# Designing an antibody Fv against a plasmid stabilization protein

The target is a plasmid stabilization system protein from Methanomicrobiaceae. Its site spans strands, helices and adjoining loops, mixing hydrophobic and charged side chains.

Target sequence: MSYRVFFSATARREITRIPRDDALRIGEALVSLAGETDPKRQVKRVQGGQNPPFYSLRVGEYRAILTIVDDVMVIHVIEVGHRRTVYRKY

Starting Fv: VH: QVQLVQSGAEVKKPGSSVKVSCKASGDTFNTYAISWVRQAPGQGLEWMGGIIMVIGETNYAPKFQDTVTITADKSTNTVYMEMRSLRSEDTAVYYCASIRSSSVFIYFLDPWGQGTLVTVSS VL: QSALTQPASVSGSPGQSITISCTGTSSDLDDFRSFSWYQQHPGKAPKLMIFDDSKRPSGVSNRFSGSKSGNTASLTISGLQVEDEADYYCSSYAFFLSIFVFGGGTKLTVL

A model of the two together, with the target as the first chain:
Amino acid sequence: MSYRVFFSATARREITRIPRDDALRIGEALVSLAGETDPKRQVKRVQGGQNPPFYSLRVGEYRAILTIVDDVMVIHVIEVGHRRTVYRKY
Amino acid sequence: QVQLVQSGAEVKKPGSSVKVSCKASGDTFNTYAISWVRQAPGQGLEWMGGIIMVIGETNYAPKFQDTVTITADKSTNTVYMEMRSLRSEDTAVYYCASIRSSSVFIYFLDPWGQGTLVTVSS
Amino acid sequence: QSALTQPASVSGSPGQSITISCTGTSSDLDDFRSFSWYQQHPGKAPKLMIFDDSKRPSGVSNRFSGSKSGNTASLTISGLQVEDEADYYCSSYAFFLSIFVFGGGTKLTVL
């Protein structure tokens, strides 16, 4: 059983601005992450004390900021963008 | 097994609003993501929007974004669709359906509620 | 926006096979797209017949098969029966947009 991936309104908008090949790589990375038994092992917890915690998935020069809700197996993608435009202090 | 039971038929005047409910029972894993789909008489299916209750995320088709609000009550496993500023062309059967997945990006609608007829006439 | 295009109607005789097509427009992200098919008898809610392009839910006859090539999905019904007379809708889910899209529907008549 795999995690279900849903995008915030912000993430959905940001994806439309990303070059096709990079968006495909981000999609592939999210698919791989959602298939993991423990997705938290594959991502870095971001600083900042968010509740729920935010995690960063690295895909080349891009970052996907996300939360992971284990009890219902959901990955919620909060934002996606180039590392220069995503707040790395997450 | 998930079952979706919708509220009963409504007759409304133009300019008013309607709020249709969709109560889910059974497998709670699949009850947290619901879409709304409408069908005008003699017409096809039209996706209106959906809600993922556990993360509070809603999404609407552009056509409905200004007149439709989808909400949920987790304590009763009930989703609501409210449509405002009703017009006669909003006469339709309104269905809720569970958003299911078989893998990360493979999503589909199963099961469906029985439908709620909303009639808008003077 | 991309509508899914289906023929308005198809017909066949009992025992024959028919295929209903469903064509979407090209998208930069087509690799993250899956098709499903719904059957609707008059006055009833739609029923899922095919998901993930070609998979059948439990309880759906193996007379129903689905396939996809590029942006075109196909539903094939073999051994047509009078009970198959219904409206058929294709649908796709756009992963990155988190939206469903429906085709206009196809009325199947069994003569």
């Amino acid at each position: 059983m795999s995690y279900r991936v849903f995008f915030s309104a912000t993430a959905r908008r940001e994806i439309t601005r990303i070059p096709r090949d990079d968006a495909l790589r981000i999609g592939e990375a999210l698919v791989s992450l959602a298939g993991e038994t423990d997705p938290k092992r594959q991502v870095k917890r971001v600083q900042g004390g968010q509740n729920p915690p935010f995690y960063s998935l690295r895909v080349g020069e891009y970052r996907a900021i996300l939360t992971i809700v284990d009890d219902v197996m959901v990955i919620h993608v909060i934002e996606v963008g180039h590392r220069r435009t995503v707040y790395r202090k997450y | 097994q998930v079952q979706l039971v919708q509220s009963g038929a409504e007759v409304k005047k133009p300019g008013s609003s309607v709020k249709v409910s969709c109560k889910a029972s059974g497998d709670t894993f699949n009850t947290y993501a619901i879409s709304w789909v409408r069908q005008a008489p003699g017409q096809g299916l039209e996706w209106m929007g959906g809600i993922i209750m556990v993360i509070g995320e809603t999404n609407y088709a552009p056509k409905f974004q200004d007149t439709v609000t989808i909400t949920a009550d987790k304590s009763t496993n009930t989703v609501y669709m409210e449509m405002r500023s009703l017009r006669s062309e909003d006469t339709a059967v309104y269905y809720c359906a569970s958003i299911r997945s078989s893998s990360v990006f493979i999503y589909f609608l199963d099961p469906w509620g029985q439908g709620t007829l909303v009639t808008v006439s003077s | 926006q991309s509508a899914l295009t289906q023929p308005a109607s198809v017909s066949g005789s009992p025992g024959q096979s028919i295929t209903i097509s469903c064509t979407g427009t090209s998208s930069d992200l087509d690799d993250f797209r899956s098709f499903s098919w719904y059957q609707q008898h008059p006055g009833k809610a739609p029923k899922l017949m095919i998901f993930d392009d070609s998979k059948r839910p439990s309880g759906v006859s193996n007379r129903f098969s689905g396939s996809k090539s590029g942006n075109t999905a196909s539903l094939t019904i073999s051994g047509l029966q009078v009970e198959d007379e219904a409206d058929y809708y294709c649908s796709s889910y756009a992963f990155f947009l988190s939206i469903f899209v429906f085709g206009g529907g196809t009325k199947l008549t069994v003569l």

Numbering is sequential along each chain and follows no antibody scheme. All structures and binding outcomes here are predictions, with no experimental measurements behind them.

## 1. Heavy-chain E57K

Judged against the starting design, the E57K variant's predicted hold is far looser. In CDR-H2, E57 forms a salt bridge with target R12 and hydrogen bonds to target H76 and the A9 backbone. Lysine probably repels that arginine, though the variant cannot be placed reliably on the target. The starting design remains the current lead.

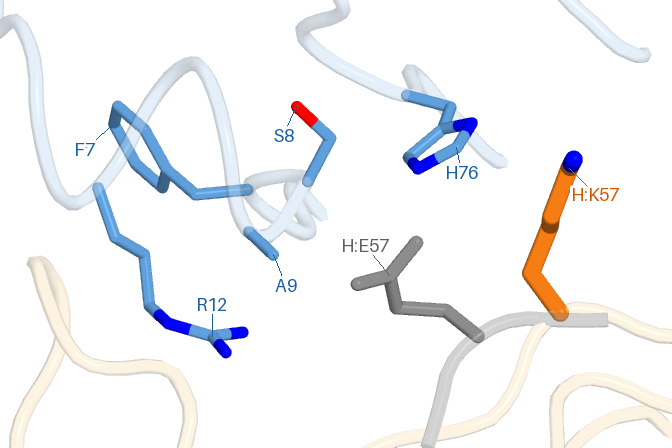
Heavy-chain E57K near target F7, S8, A9, R12 and H76, with the old side chain gray, the new one orange and target residues blue. These views use one predicted model apiece and draw its polar contacts as dashes; the description keeps to bonds found in a majority of the models.

## 2. Light-chain F32E and S98G

Under F32E and S98G, the modelled interface becomes weaker. F32 in CDR-L1 covers target helix residues L24, G27, E28 and V31, and glutamate loses these contacts. Position 98 in CDR-L3 stays marginal. A charge facing this largely nonpolar patch is the likelier cause, but neither mutation is isolated. Both are dropped.

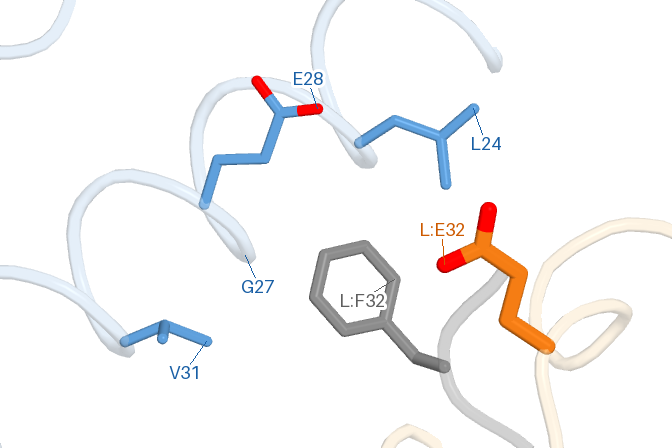
Light-chain F32E with target L24, G27, E28 and V31.

## 3. Heavy-chain F29Y and light-chain Y93D

Adding F29Y and Y93D should make binding far weaker. F29 in CDR-H1 rests against target R4 and V72, while Y93 in CDR-L3 grazes target F6. Neither replacement holds a contact, the Fv repositions, and heavy-chain E57 loses its bonds to target R12 and H76. The effects cannot be separated, and both mutations are discarded.

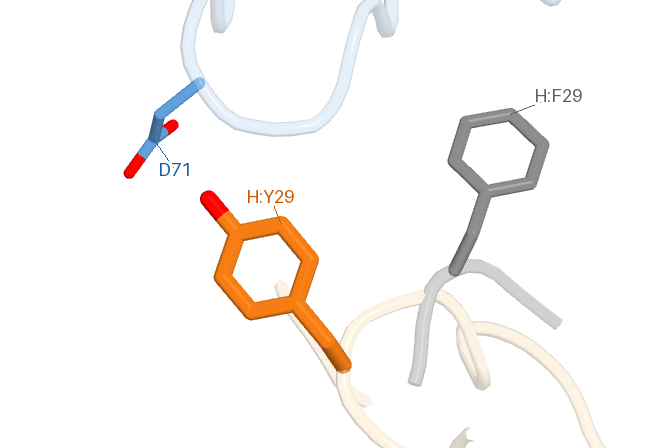
Heavy-chain F29Y near target D71, with the old binder overlaid on the new pose.

## 4. Light-chain L29F

The predicted effect of L29F on binding is roughly null. This CDR-L1 leucine only brushes target I15, R20, A23 and L24, and phenylalanine finds no lasting contact. There is probably little to lose here. Leucine stays.

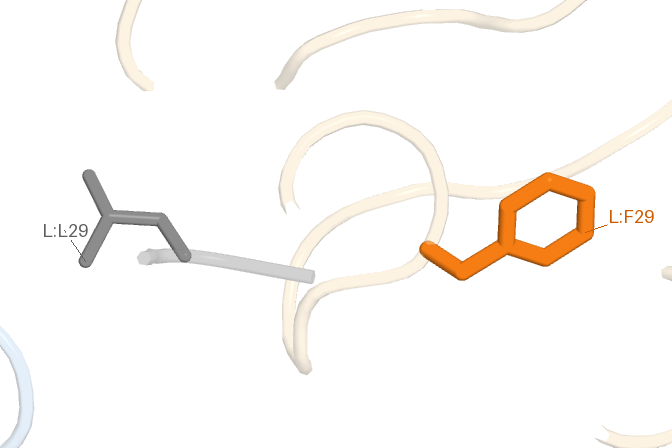
Light-chain L29F, with the old binder overlaid on the new pose.

## 5. Light-chain D28Q

Against the current lead, the D28Q variant's computed hold is neither firmer nor looser. D28 in CDR-L1 lies against target R20 and hydrogen bonds to it through the backbone. Glutamine merely skims the arginine, suggesting that this contact contributes little. The mutation is not kept.

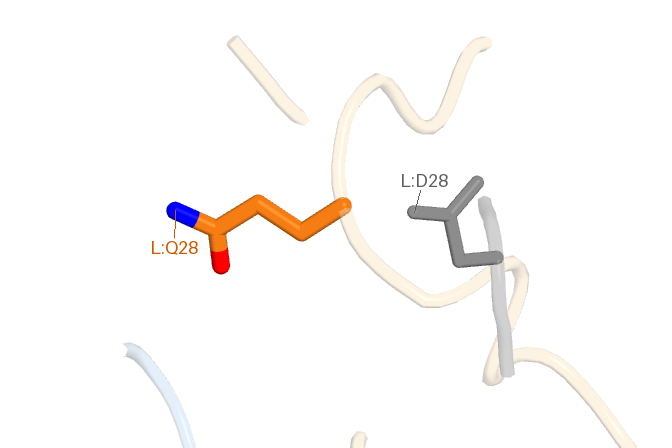
Light-chain D28Q, with the old binder superimposed on the new pose.

## 6. Heavy-chain I55L and V104A

With I55L and V104A, the interface is expected to become stronger. In CDR-H2, leucine keeps isoleucine's contact with target H76 and also reaches V74. In CDR-H3, alanine retains target V31, gives up A34 and gains a backbone hydrogen bond to target S2. Shedding a beta-branched side chain may improve the fit at either position. The pair shares the credit and enters the current lead.

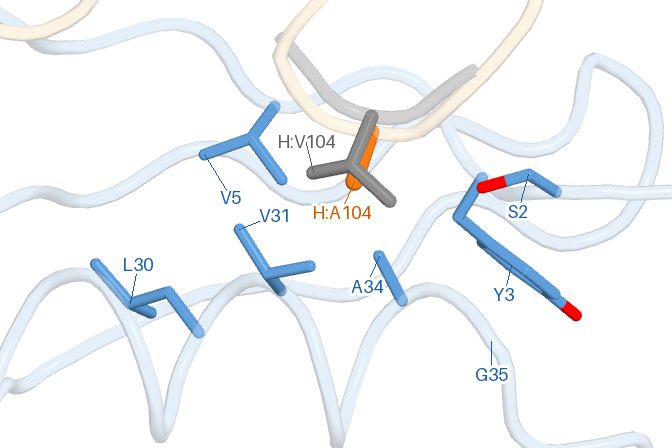
Heavy-chain V104A with target S2, Y3, V5, L30, V31, A34 and G35.

## 7. Light-chain Y93F and L97R

Introducing Y93F and L97R into CDR-L3 should leave binding about the same. Position 93 loses its faint contact with target F6, and position 97 still grazes target R12 but no longer T16. Heavy-chain E57 loses its salt bridge, among other changes, so the contacts do not readily explain the tie. Neither mutation is retained.

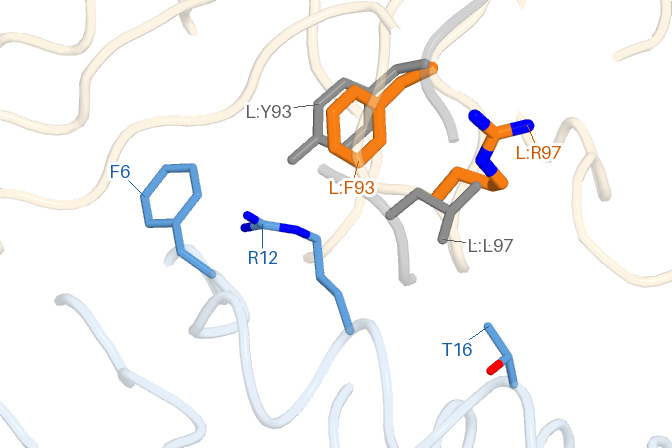
Light-chain L97R and Y93F with target F6, R12 and T16.

## 8. Light-chain F95W

The computed effect of F95W on binding is favorable. F95 in CDR-L3 sits against target V5 and F7. Tryptophan keeps both, extends to target G27 and V31, and hydrogen bonds to the V5 backbone. Its larger ring and NH donor appear to suit this junction of strand and helix, even though heavy-chain E57 loses its salt bridge. W95 joins the current lead.

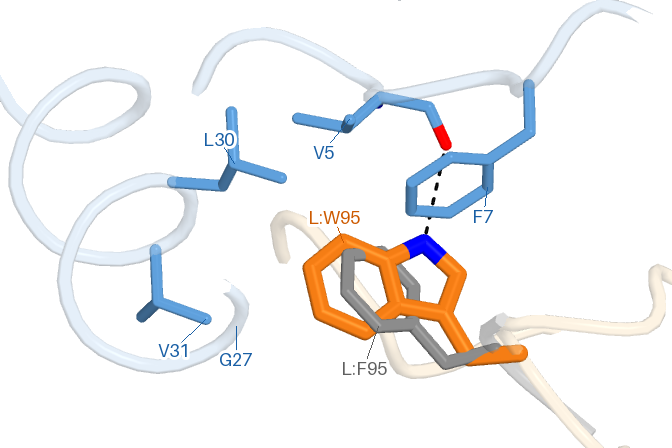
Light-chain F95W with target V5, F7, G27, L30 and V31.

## 9. Heavy-chain I52G

Compared with the current lead, the I52G variant has a looser predicted hold. I52 in CDR-H2 leans on target F6, which glycine has no side chain to reach. Heavy-chain L55 and E57 also lose contacts, so isoleucine may support the surrounding loop as well. I52 stays.

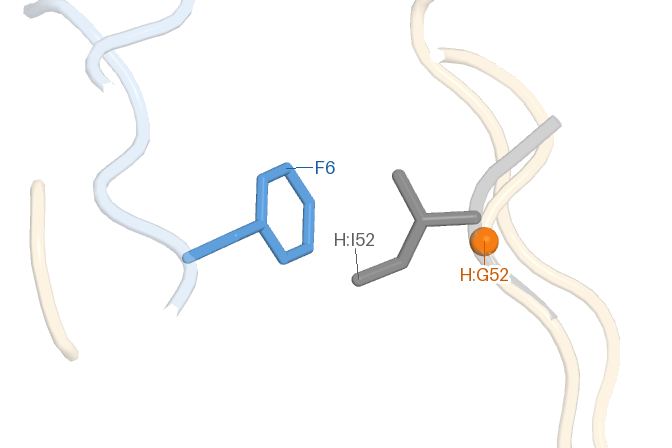
Heavy-chain I52G with target F6.

## 10. Heavy-chain Y107F

Under Y107F, the modelled interface grows stronger. Y107 in CDR-H3 contacts target F6 and hydrogen bonds to the target V5 backbone. Phenylalanine gives up that bond but lies against both R4 and F6 of the target, while heavy-chain E57 regains its bond to target A9. The ring seems to matter more than the hydroxyl, which can be costly to bury. F107 is carried forward.

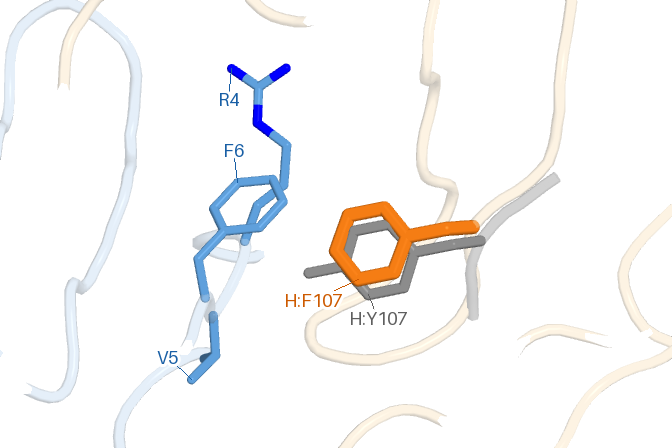
Heavy-chain Y107F with target R4, V5 and F6.

## 11. Heavy-chain I52V

Adding I52V should make little difference to binding. Valine preserves the contact with target F6 that glycine loses, suggesting that a shorter branched hydrophobic side chain is enough. The current lead keeps isoleucine.

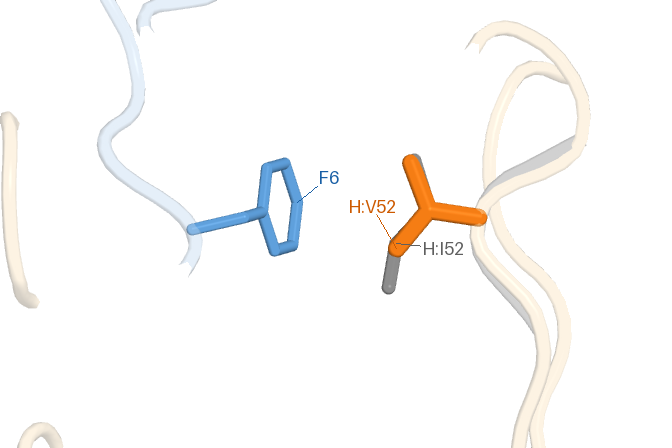
Heavy-chain I52V with target F6.

## 12. Light-chain W95Y

The predicted effect of W95Y on binding is unfavorable. Tyrosine only brushes target F7, losing tryptophan's backbone hydrogen bond and its contacts with target V5, G27 and V31. An aromatic ring with a donor is apparently insufficient without the indole's size and geometry. W95 stays.

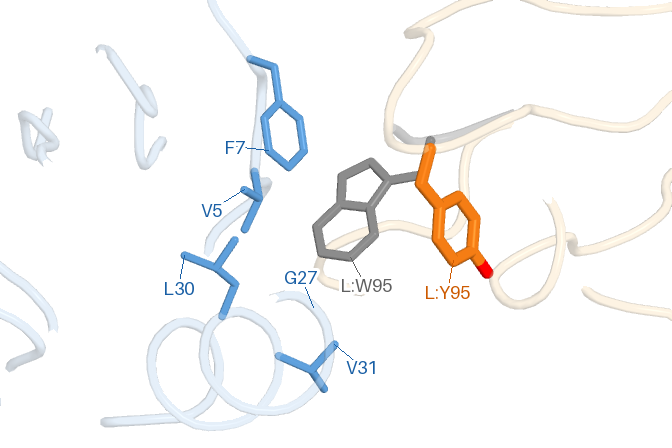
Light-chain W95Y with target V5, F7, G27, L30 and V31.

## 13. Heavy-chain N59H and light-chain D28T

Judged against the current lead, the variant with N59H and D28T has a looser computed hold. In CDR-H2, histidine keeps asparagine's hydrogen bond to target R12, while threonine reduces the contact with target R20. Light-chain D31 and F32 lose contacts on the target helix, although CDR-H3 gains others. A disturbed CDR-L1 may be responsible, but neither mutation is tested alone. Both are dropped.

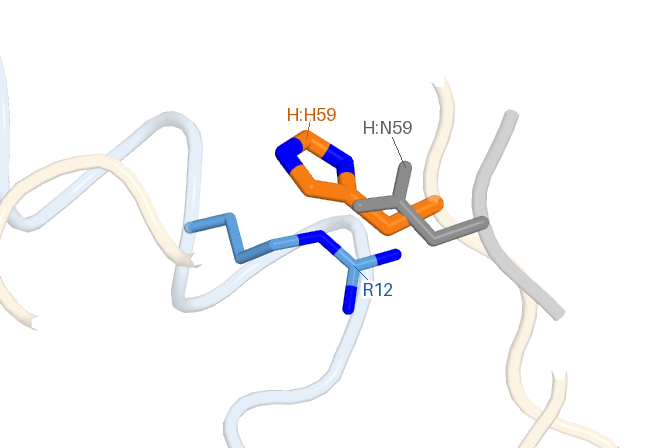
Heavy-chain N59H with target R12.

## 14. Heavy-chain I106V

With I106V, the interface is expected to be neither stronger nor weaker. Neither side chain at this CDR-H3 position consistently meets the target, which probably explains the tolerance. The current lead is unchanged.

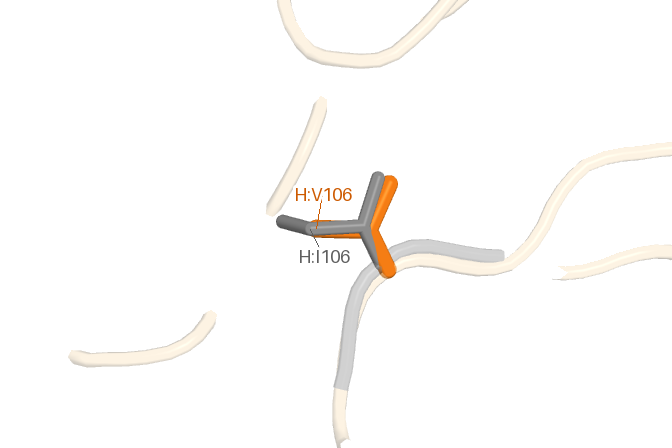
Close-up of heavy-chain I106V.

## 15. Light-chain F96E

Introducing F96E should make binding far weaker. F96 in CDR-L3 nestles among target F7, I15, A23 and G27. Glutamate instead meets target R13 as the Fv moves, and heavy-chain L55 and E57 lose contacts. The nonpolar patch probably cannot accommodate a buried charge. F96 stays.

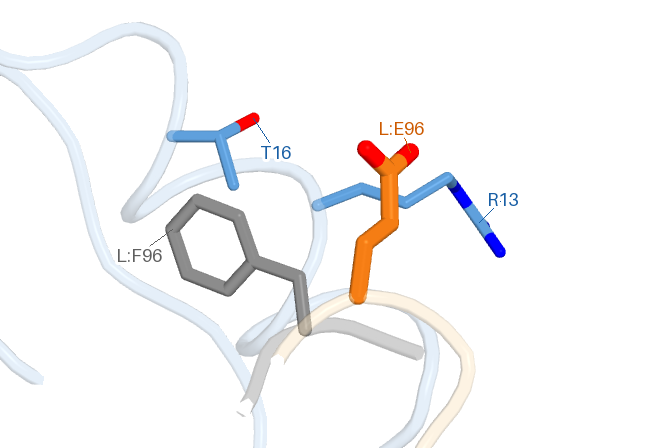
Light-chain F96E with target R13 and T16, with the old binder overlaid on the new pose.

## 16. Light-chain L29F

Applied to the updated lead, L29F has an essentially null predicted effect. Leucine now just grazes target I15, and phenylalanine again makes no lasting contact, consistent with a peripheral position. The mutation is not kept.

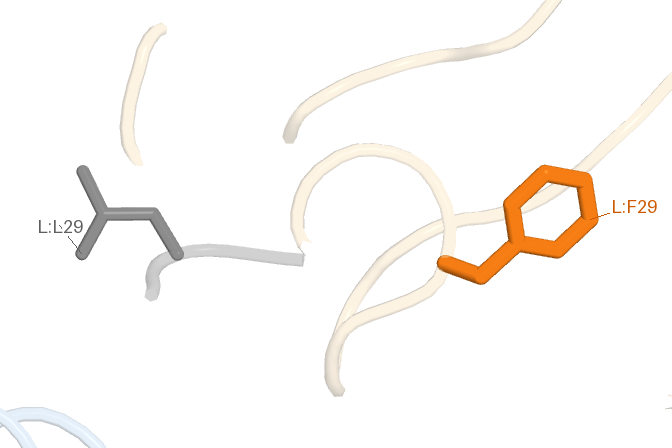
Light-chain L29F, with the old binder superimposed on the new pose.

## 17. Heavy-chain S103N

Relative to the current lead, the S103N variant's modelled hold is about as firm. Both small polar residues in CDR-H3 skim target S2, Y3 and R4, so asparagine seems to add nothing. Serine stays.

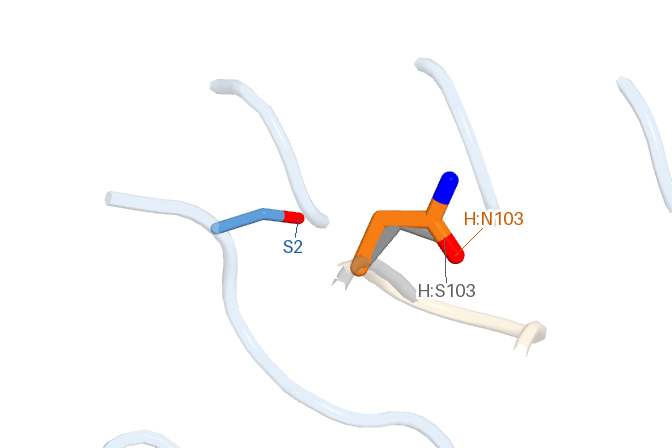
Heavy-chain S103N with target S2.

## 18. Heavy-chain F29L

Under F29L, the predicted interface is about as strong as before. F29 now contacts target M1, R4, V72 and M73, and its backbone hydrogen bonds to that arginine. Leucine maintains none of this, so the contacts do not explain the result. The mutation is not adopted.

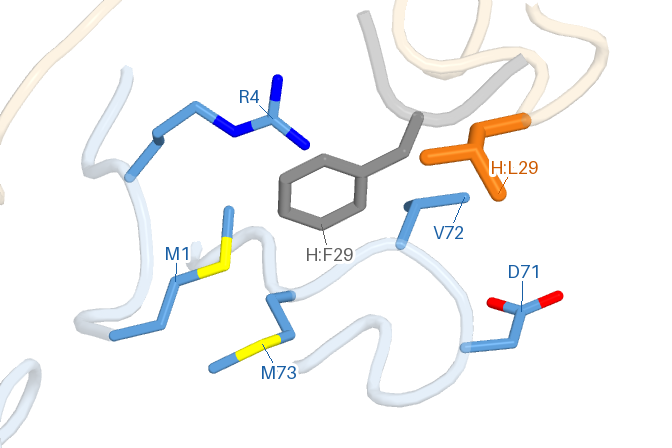
Heavy-chain F29L with target M1, R4, D71, V72 and M73.

## The final design and what the target favors

The best design comes from step 10 and carries heavy-chain I55L, V104A and Y107F with light-chain F95W. It is predicted to bind far better than the starting Fv, with a confidently modelled interface.

Final Fv: VH: QVQLVQSGAEVKKPGSSVKVSCKASGDTFNTYAISWVRQAPGQGLEWMGGIIMVLGETNYAPKFQDTVTITADKSTNTVYMEMRSLRSEDTAVYYCASIRSSSAFIFFLDPWGQGTLVTVSS VL: QSALTQPASVSGSPGQSITISCTGTSSDLDDFRSFSWYQQHPGKAPKLMIFDDSKRPSGVSNRFSGSKSGNTASLTISGLQVEDEADYYCSSYAWFLSIFVFGGGTKLTVL

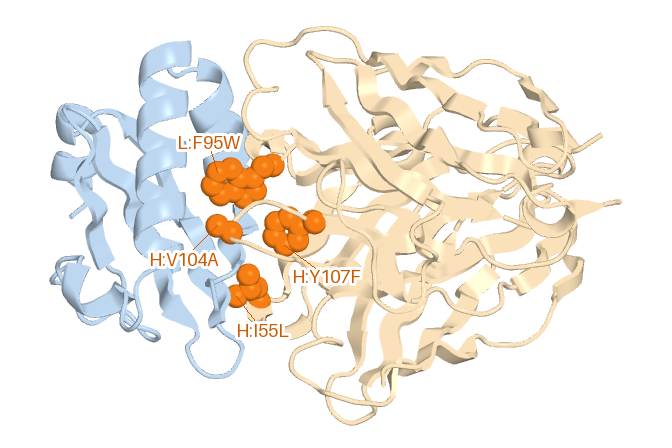
The final complex, with the target pale blue, the binder pale orange and side chains that differ from the start as orange spheres.

The predictions favor light-chain aromatics where the target's first strand meets its helices: tryptophan at 95 to span target V5, F7, G27 and V31 and bond to the backbone, phenylalanine at 96 for the adjacent nonpolar patch, and probably phenylalanine at 32 along the helix.

On the heavy chain, they favor hydrophobic cover for target F6, with isoleucine or valine at 52 and phenylalanine over tyrosine at 107. Heavy-chain L55 and A104 are favored as a pair. Near target R12, the model places heavy-chain E57 and N59 as acidic and polar partners, although the salt bridge itself appears dispensable.

The predictions argue against lysine at heavy-chain 57, glycine at heavy-chain 52, tyrosine at light-chain 95 and glutamate at light-chain 96. Acids at light-chain 32 and 93 are also suspect, though only from paired mutations. The single substitutions tried at light-chain 28 and 29 and heavy-chain 29, 103 and 106 leave predicted binding about the same.